Target, a two-component system response regulator from Spirochaetia: MHQILIVEDDRINSLVLQRFLDSDYSFDVAYSGHQALEYLERKKYDLVLMDINLGDPSLDGVEVLRRYQKTAKNQNTPSIAVTAYAMMGDREKLLAHGFLEYLTKPVDREVLRQNMERILSNPPH

Starting nanobody (VHH): EVQLQASGGGFVQPGGSLRLSCAASGYTSDYAYMGWFRQAPGKEREFVSAINTWGSDSTYYADSVKGRFTISRDNSKNTVYLQMNSLRAEDTATYYCAPVTFARIYYGSAEPDYWGQGTQVTVSS

Backbone model:
């Protein structure tokens, strides 16, 4: 069973994501960037669902990605960016920063699950 | 946009070695990854190798070059290198460096929006 980390500081948004994964995935939930980094230091994940805005401008989802890429366990672990921002330049920047995919809020269950299935069936070389 | 200068190409016999350099200069780049690509006459461009330049030591290689090519970086010079050993005739191509998204590395796609000047590598007996 694939191991997923959900990083989302809003408890309601986090519960929505958890419900969308249901029993098909094993997951941990981080409610802050600091908690996410603690999990990522201790455990190998197959995918991160990363809200970009984590309520701390000095440790947003981009910075969390940059830091966990330095860990031995997760340096190659893909992240899907999840964000309220729908507009053009933000997507290109997030992908350039190293996110594998970009999803806008509100997250569509089928779109999320289709992206997860595609990503998890293409393990990195 | 980053200005890219690929250099170090040349003529070499099969089994020989070359080291390519890619100097990045100019304005700020948002890209966490730099990649090497190549295009032989009459063929499509293909991914060769990529490296994380933002703090990870992560490297990636196309299957056709694994074990023969080594990508590296010197962040003090904003330069990425490709050490090519055990060269073969099929490595003959124009080699390009470009910033690259993680999605392109993960899926092995070679569709960059921006290319610098290439450097010719010719492997011939």
């Amino acid at each position: 069973m694939h191991q997923i980390l959900i990083v989302e500081d809003d408890r309601i948004n986090s519960l929505v994501l958890q419900r969308f994964l249901d029993s098909d995935y094993s997951f941990d939930v981080a409610y802050s960037g600091h908690q996410a980094l603690e999990y990522l230091e201790r455990k190998k994940y197959d995918l991160v669902l990363m809200d970009i805005n984590l309520g701390d401008p000095s440790l947003d989802g981009v910075e969390v990605l940059r830091r966990y890429q330095k860990t031995a366990k997760n340096q190659n672990t893909p992240s899907i960016a999840v964000t309220a921002y729908a507009m053009m330049g933000d997507r290109e920047k997030l992908l350039a920063h190293g996110f594998l995919e970009y999803l806008t809020k509100p997250v569509d269950r089928e779109v999320l699950r289709q992206n997860m299935e595609r990503i998890l069936s293409n393990p990195p070389h | 946009e980053v200005q890219l200068q690929a250099s170090g190409g040349g003529f070499v016999q099969p089994g020989g070695s070359l080291r390519l350099s890619c100097a990045a200069s100019g304005y700020t780049s948002d890209y966490a990854y730099m990649g090497w690509f190549r295009q032989a006459p009459g063929k499509e461009r293909e991914f060769v190798s990529a490296i994380n330049t933002w703090g990870s030591d992560s490297t990636y290689y196309a299957d056709s070059v694994k074990g023969r090519f080594t990508i590296s970086r010197d962040n003090s010079k904003n330069t990425v290198y490709l050490q090519m050993n055990s060269l073969r005739a099929e490595d003959t191509a124009t080699y390009y460096c470009a910033p690259v998204t993680f999605a392109r590395i993960y899926y092995g796609s070679a569709e960059p929006d921006y290319w610098g000047q290439g450097t010719q590598v010719t492997v011939s007996s």

The site spanned the target's helical Arg66–Lys70 and Arg91–His97 stretches, a nonpolar patch around Pro78 and Leu100, and the C-terminal end. The binder's CDR1 lay against Ala96 and His97, CDR2 around Gln69 and Asn76, and CDR3 across the patch. Numbering is sequential along each chain, not by an antibody scheme. All structures here were predicted, and every verdict on binding was computed from them rather than measured.

The first variant carried Phe102Ser, at a CDR3 residue that rested on target Pro78, Gly98 and Leu100. It was predicted to be severely damaging. No reliable complex emerged, probably because a small polar side chain could not cover that nonpolar surface.

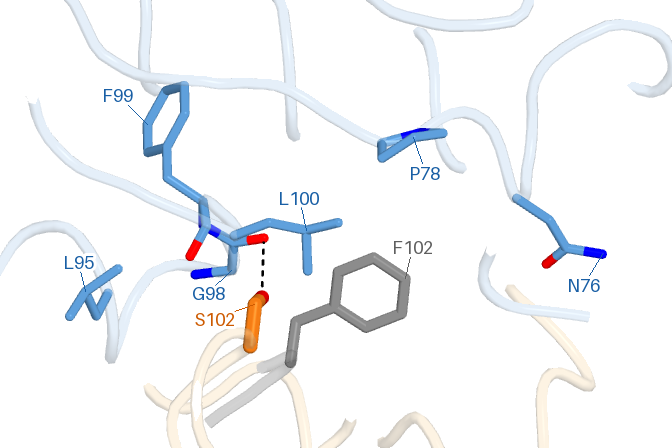
Phe102Ser near target Pro78, Gly98 and Leu100, with the old side chain gray, the new one orange and target residues blue. In every panel, a dashed line is a polar contact in that particular model; the description keeps to bonds found in a majority of the models.

Gly55Asp changed a CDR2 glycine that grazed target Lys70. This substitution was also predicted to be highly damaging, leaving the binding mode uncertain. A nearby lysine might seem to invite an acid, but the loop may not have accommodated aspartate's shape or charge.

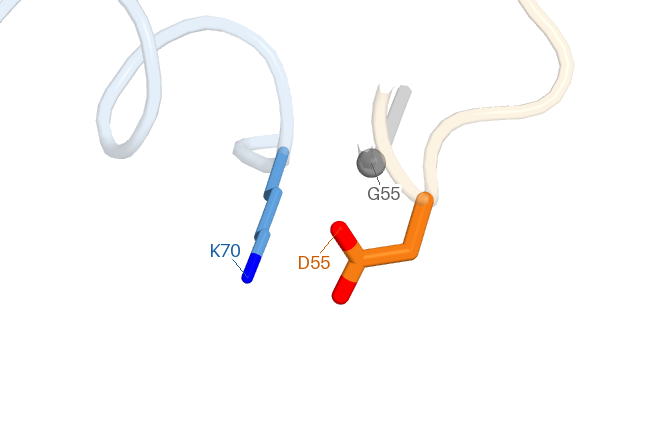
Gly55Asp overlaid on the earlier pose, beside target Lys70.

Next came Ser56Gly with Ala103Arg. The serine had hydrogen-bonded to the backbone of target Gln69, while the alanine only brushed Leu100. Predicted to be advantageous, the pair became the running best. Gly56 lost the hydrogen bond, but Arg103 lay against target Leu100 and formed a salt bridge with Glu101. That bridge plausibly outweighed repulsion from target Arg91 and Arg118, although this variant did not separate the two substitutions.

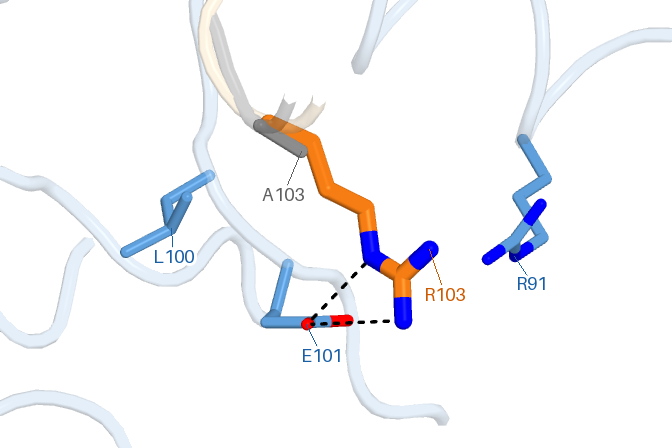
Ala103Arg with target Arg91, Leu100 and Glu101.

Ala32His, Arg103Lys and Tyr106Leu were combined on that design. Ala32 shared a backbone hydrogen bond with target Ala96, Arg103 held the new bridge, and Tyr106 contacted target Pro78, Leu100, Ile119 and the tail. The prediction was strongly damaging, with no dependable placement. Losing tyrosine's broad contact was one possible cause among the three changes.

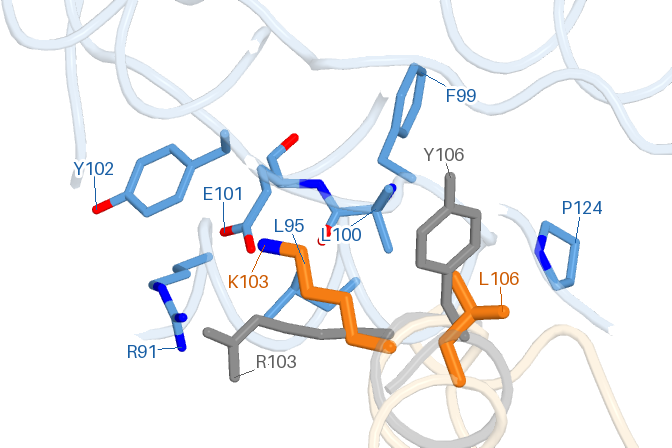
Tyr106Leu and Arg103Lys overlaid on the earlier pose, near target Leu100, Glu101 and Pro124.

Thr101Phe enlarged a CDR3 residue that touched target Leu95. In this background it was predicted to be severely damaging. The complex could not be modelled with confidence, so no contacts were available to explain why.

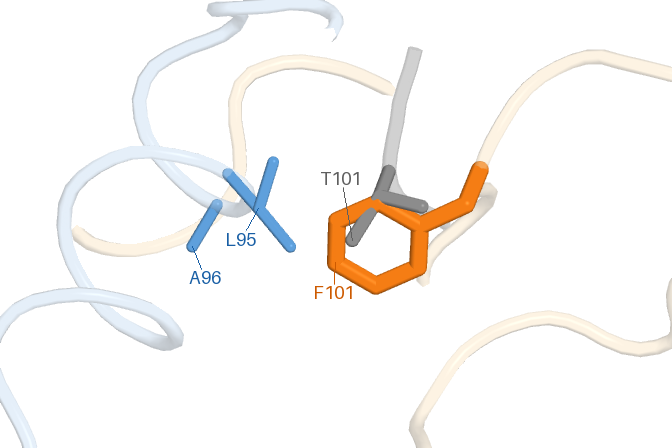
Thr101Phe overlaid on the earlier pose, beside target Leu95 and Ala96.

Gly55Ser replaced the glycine lying lightly against target Arg66, Gln69 and Lys70. It was predicted to be tolerated, with no real change, and was not kept. The serine hydrogen-bonded to the Arg66 backbone and leaned on Lys70, but binder Tyr60 lost contact with target Pro124, perhaps cancelling the gain.

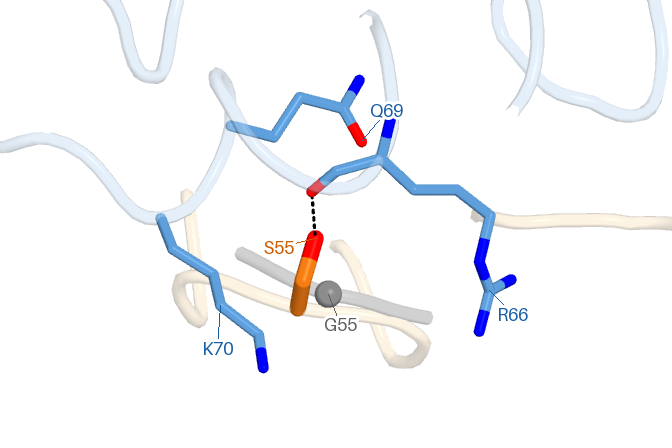
Gly55Ser with target Arg66, Gln69 and Lys70.

Tyr106Phe removed the hydroxyl from a residue that both covered the nonpolar patch and hydrogen-bonded to the backbones of target Ile119 and Asn122. This was predicted to be very damaging, and no convincing complex formed. Since the ring remained, the hydroxyl probably helped anchor CDR3.

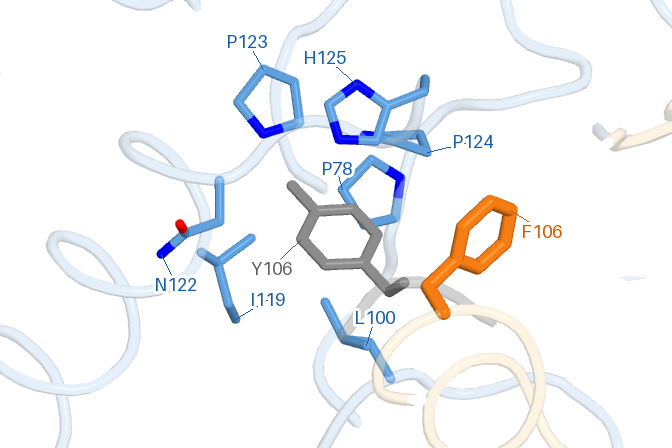
Tyr106Phe overlaid on the earlier pose, among target Pro78, Leu100, Ile119 and Asn122.

Another variant joined Asp57Gly, Ser58Ile and Thr101Ser. Asp57 had skimmed target Gln69 and Gln75, Ser58 had hydrogen-bonded to Asn76 and the Gln75 backbone, and Thr101 had touched Leu95. Together they were predicted to be heavily damaging, with the binder's position unresolved. Lost polar contacts or a looser CDR2 could have contributed, but no single substitution could be blamed.

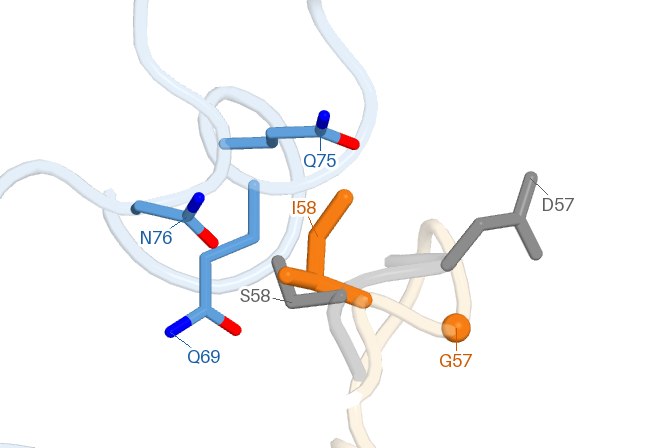
Ser58Ile and Asp57Gly overlaid on the earlier pose, near target Gln69, Gln75 and Asn76.

Asp57Ser altered only that aspartate at the edge of target Gln69 and Gln75. The prediction was neutral: it was tolerated, and the running best stood. Serine added a hydrogen bond to Gln75, probably worth little where water could compete.

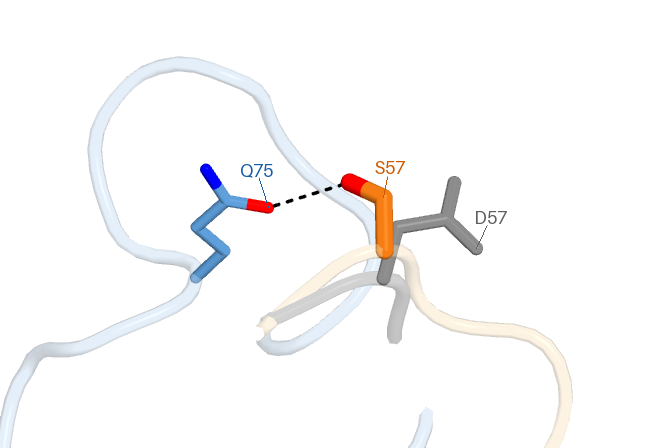
Asp57Ser beside target Gln75.

Phe102Leu exchanged the ring on target Pro78, Gly98 and Leu100 for a smaller hydrophobe. It was predicted to be advantageous and was carried forward. Leucine kept only the Leu100 contact, but binder Arg103 reached target Leu95, Ile105 met Pro124, and Asp63 hydrogen-bonded to His125. Hydrogen bonds from binder Ser58 and Tyr60 to target Asn76, and from Tyr106 to Ile119, disappeared. Leucine apparently preserved nonpolar cover while letting the binder settle differently.

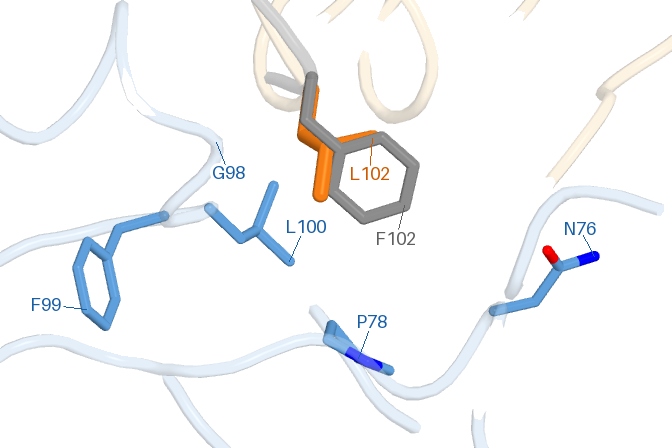
Phe102Leu with target Pro78, Gly98 and Leu100.

Asp30Phe, Thr101Phe and Arg104Ala followed. Asp30 had scarcely reached target Ala96 and His97, Thr101 sat on Leu95, and Arg104 had no consistent partner. The trio, predicted to be advantageous, became the running best. Phe30 covered target Lys93, Ala96 and His97, Phe101 covered Glu92, Leu95 and Ala96, and Ala104 made no steady contact. Binder Tyr33 also met target Gly98, and Ser58 regained its bond to Asn76. Greater burial of the helix likely helped. Thr101Phe had been damaging alone, so its effect seemed to depend on its companions or on Leu102.

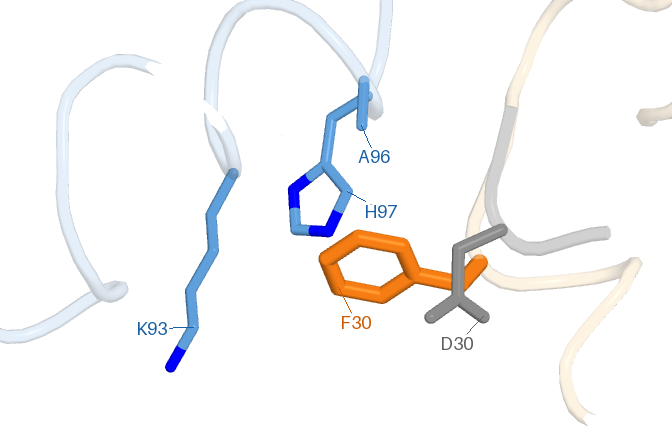
Asp30Phe with target Lys93, Ala96 and His97.

Tyr31Leu replaced a CDR1 ring resting on target Ala96. It was predicted to be tolerated, without gain, and was not retained. Leucine made only glancing contact with Ala96, suggesting that the ring's packing contributed little.

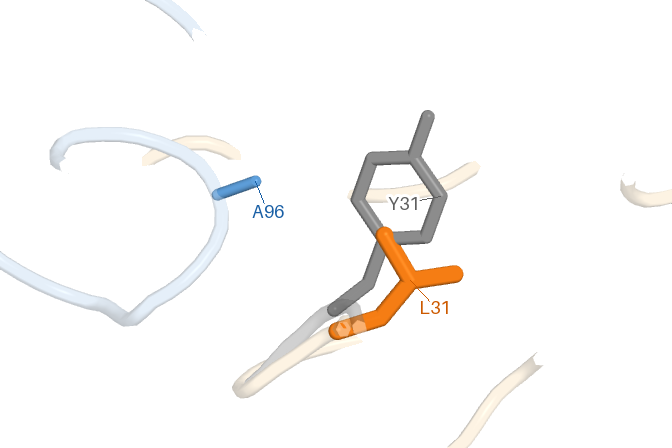
Tyr31Leu beside target Ala96.

Gly56Ser restored the original residue where glycine lightly touched target Gln69 and Lys70. The reversion was predicted to be advantageous and joined the running best. Serine nestled against Gln69 and again bonded to its backbone, which likely outweighed binder Tyr33 losing target Gly98. In hindsight, Ala103Arg had probably driven the earlier paired gain.

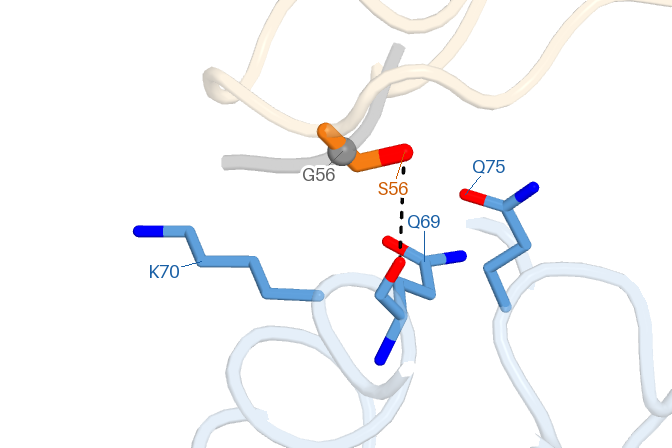
Gly56Ser with target Gln69, Lys70 and Gln75.

Phe30Asp, Trp54Gly and Phe101Thr changed both phenylalanines on the target's Glu92–His97 stretch and the tryptophan spanning Arg66 and His97. The set was predicted to be severely damaging. Asp30 and Gly54 made only faint contacts, Thr101 kept just target Leu95, and binder Glu111 lost its salt bridge to target Arg91. Reduced aromatic burial was the likely cause, though each ring's share was unknown.

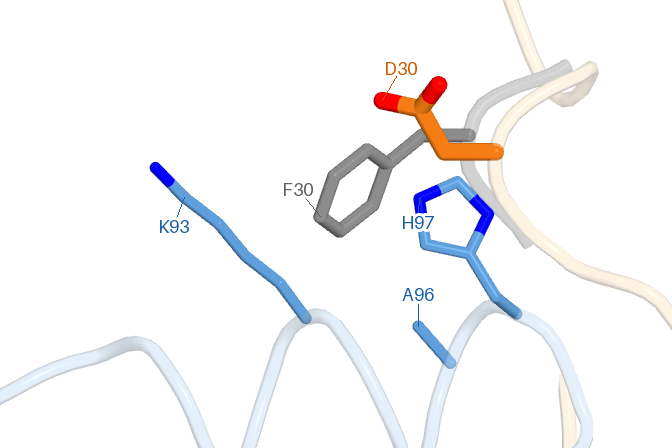
Phe30Asp with target Lys93, Ala96 and His97.

Trp54Gly was then combined with Ser58Thr and Tyr106Phe. Trp54 lay on target Arg66 and His97, Ser58 bonded to Asn76, and Tyr106 covered Pro78, Leu100, Ile119 and Pro124. Here too the prediction was strongly damaging, with no trustworthy complex. Either aromatic substitution could have been responsible, and the threonine's effect could not be separated.

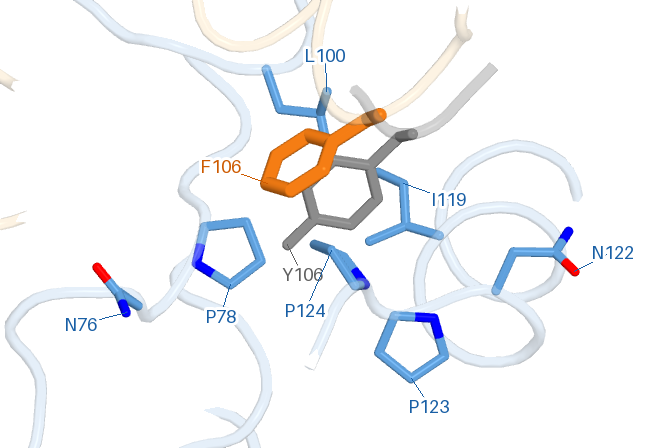
Tyr106Phe overlaid on the earlier pose, among target Pro78, Leu100, Ile119 and Pro124.

Leu102Pro changed the leucine resting on target Leu100. It was predicted to be highly damaging. Proline touched target Gly98, Phe99 and Leu100, and binder Tyr60 regained its bond to Asn76, so the contacts did not explain the result. Proline's backbone constraint may have strained CDR3.

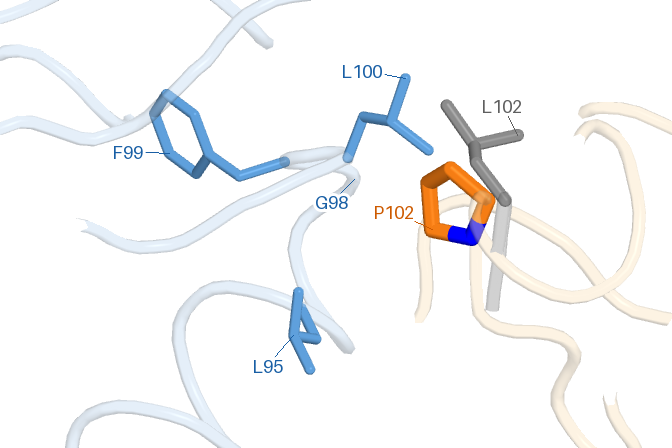
Leu102Pro with target Gly98, Phe99 and Leu100.

The best design overall was the one produced by Gly56Ser, predicted to be far better than the start. It carried Asp30Phe, Thr101Phe, Phe102Leu, Ala103Arg and Arg104Ala.

Final sequence: EVQLQASGGGFVQPGGSLRLSCAASGYTSFYAYMGWFRQAPGKEREFVSAINTWGSDSTYYADSVKGRFTISRDNSKNTVYLQMNSLRAEDTATYYCAPVFLRAIYYGSAEPDYWGQGTQVTVSS

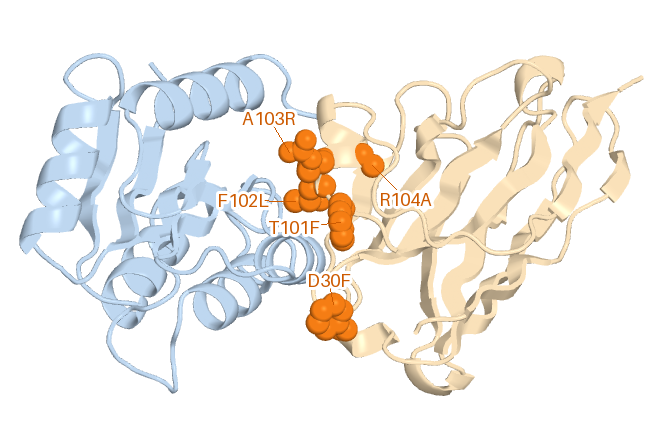
The final complex, with the target pale blue, the binder pale orange and side chains differing from the start as orange spheres.

For this target, the predictions favored aromatic cover of the helices by binder Phe30, Trp54 and Phe101, though these were supported only in combinations and Phe101 depended on its background. On the nonpolar patch they favored leucine at binder position 102 and tyrosine at 106. Around that core, the preferred polar contacts were binder Arg103 to target Glu101, Ser56 to Gln69 and Ser58 to Asn76, along with the backbone bond from Ala32 to Ala96. Binder positions 31 and 57 allowed some variation. The predictions argued against serine or proline at 102, aspartate at 55, removing the Tyr106 hydroxyl, and stripping several aromatic contacts at once.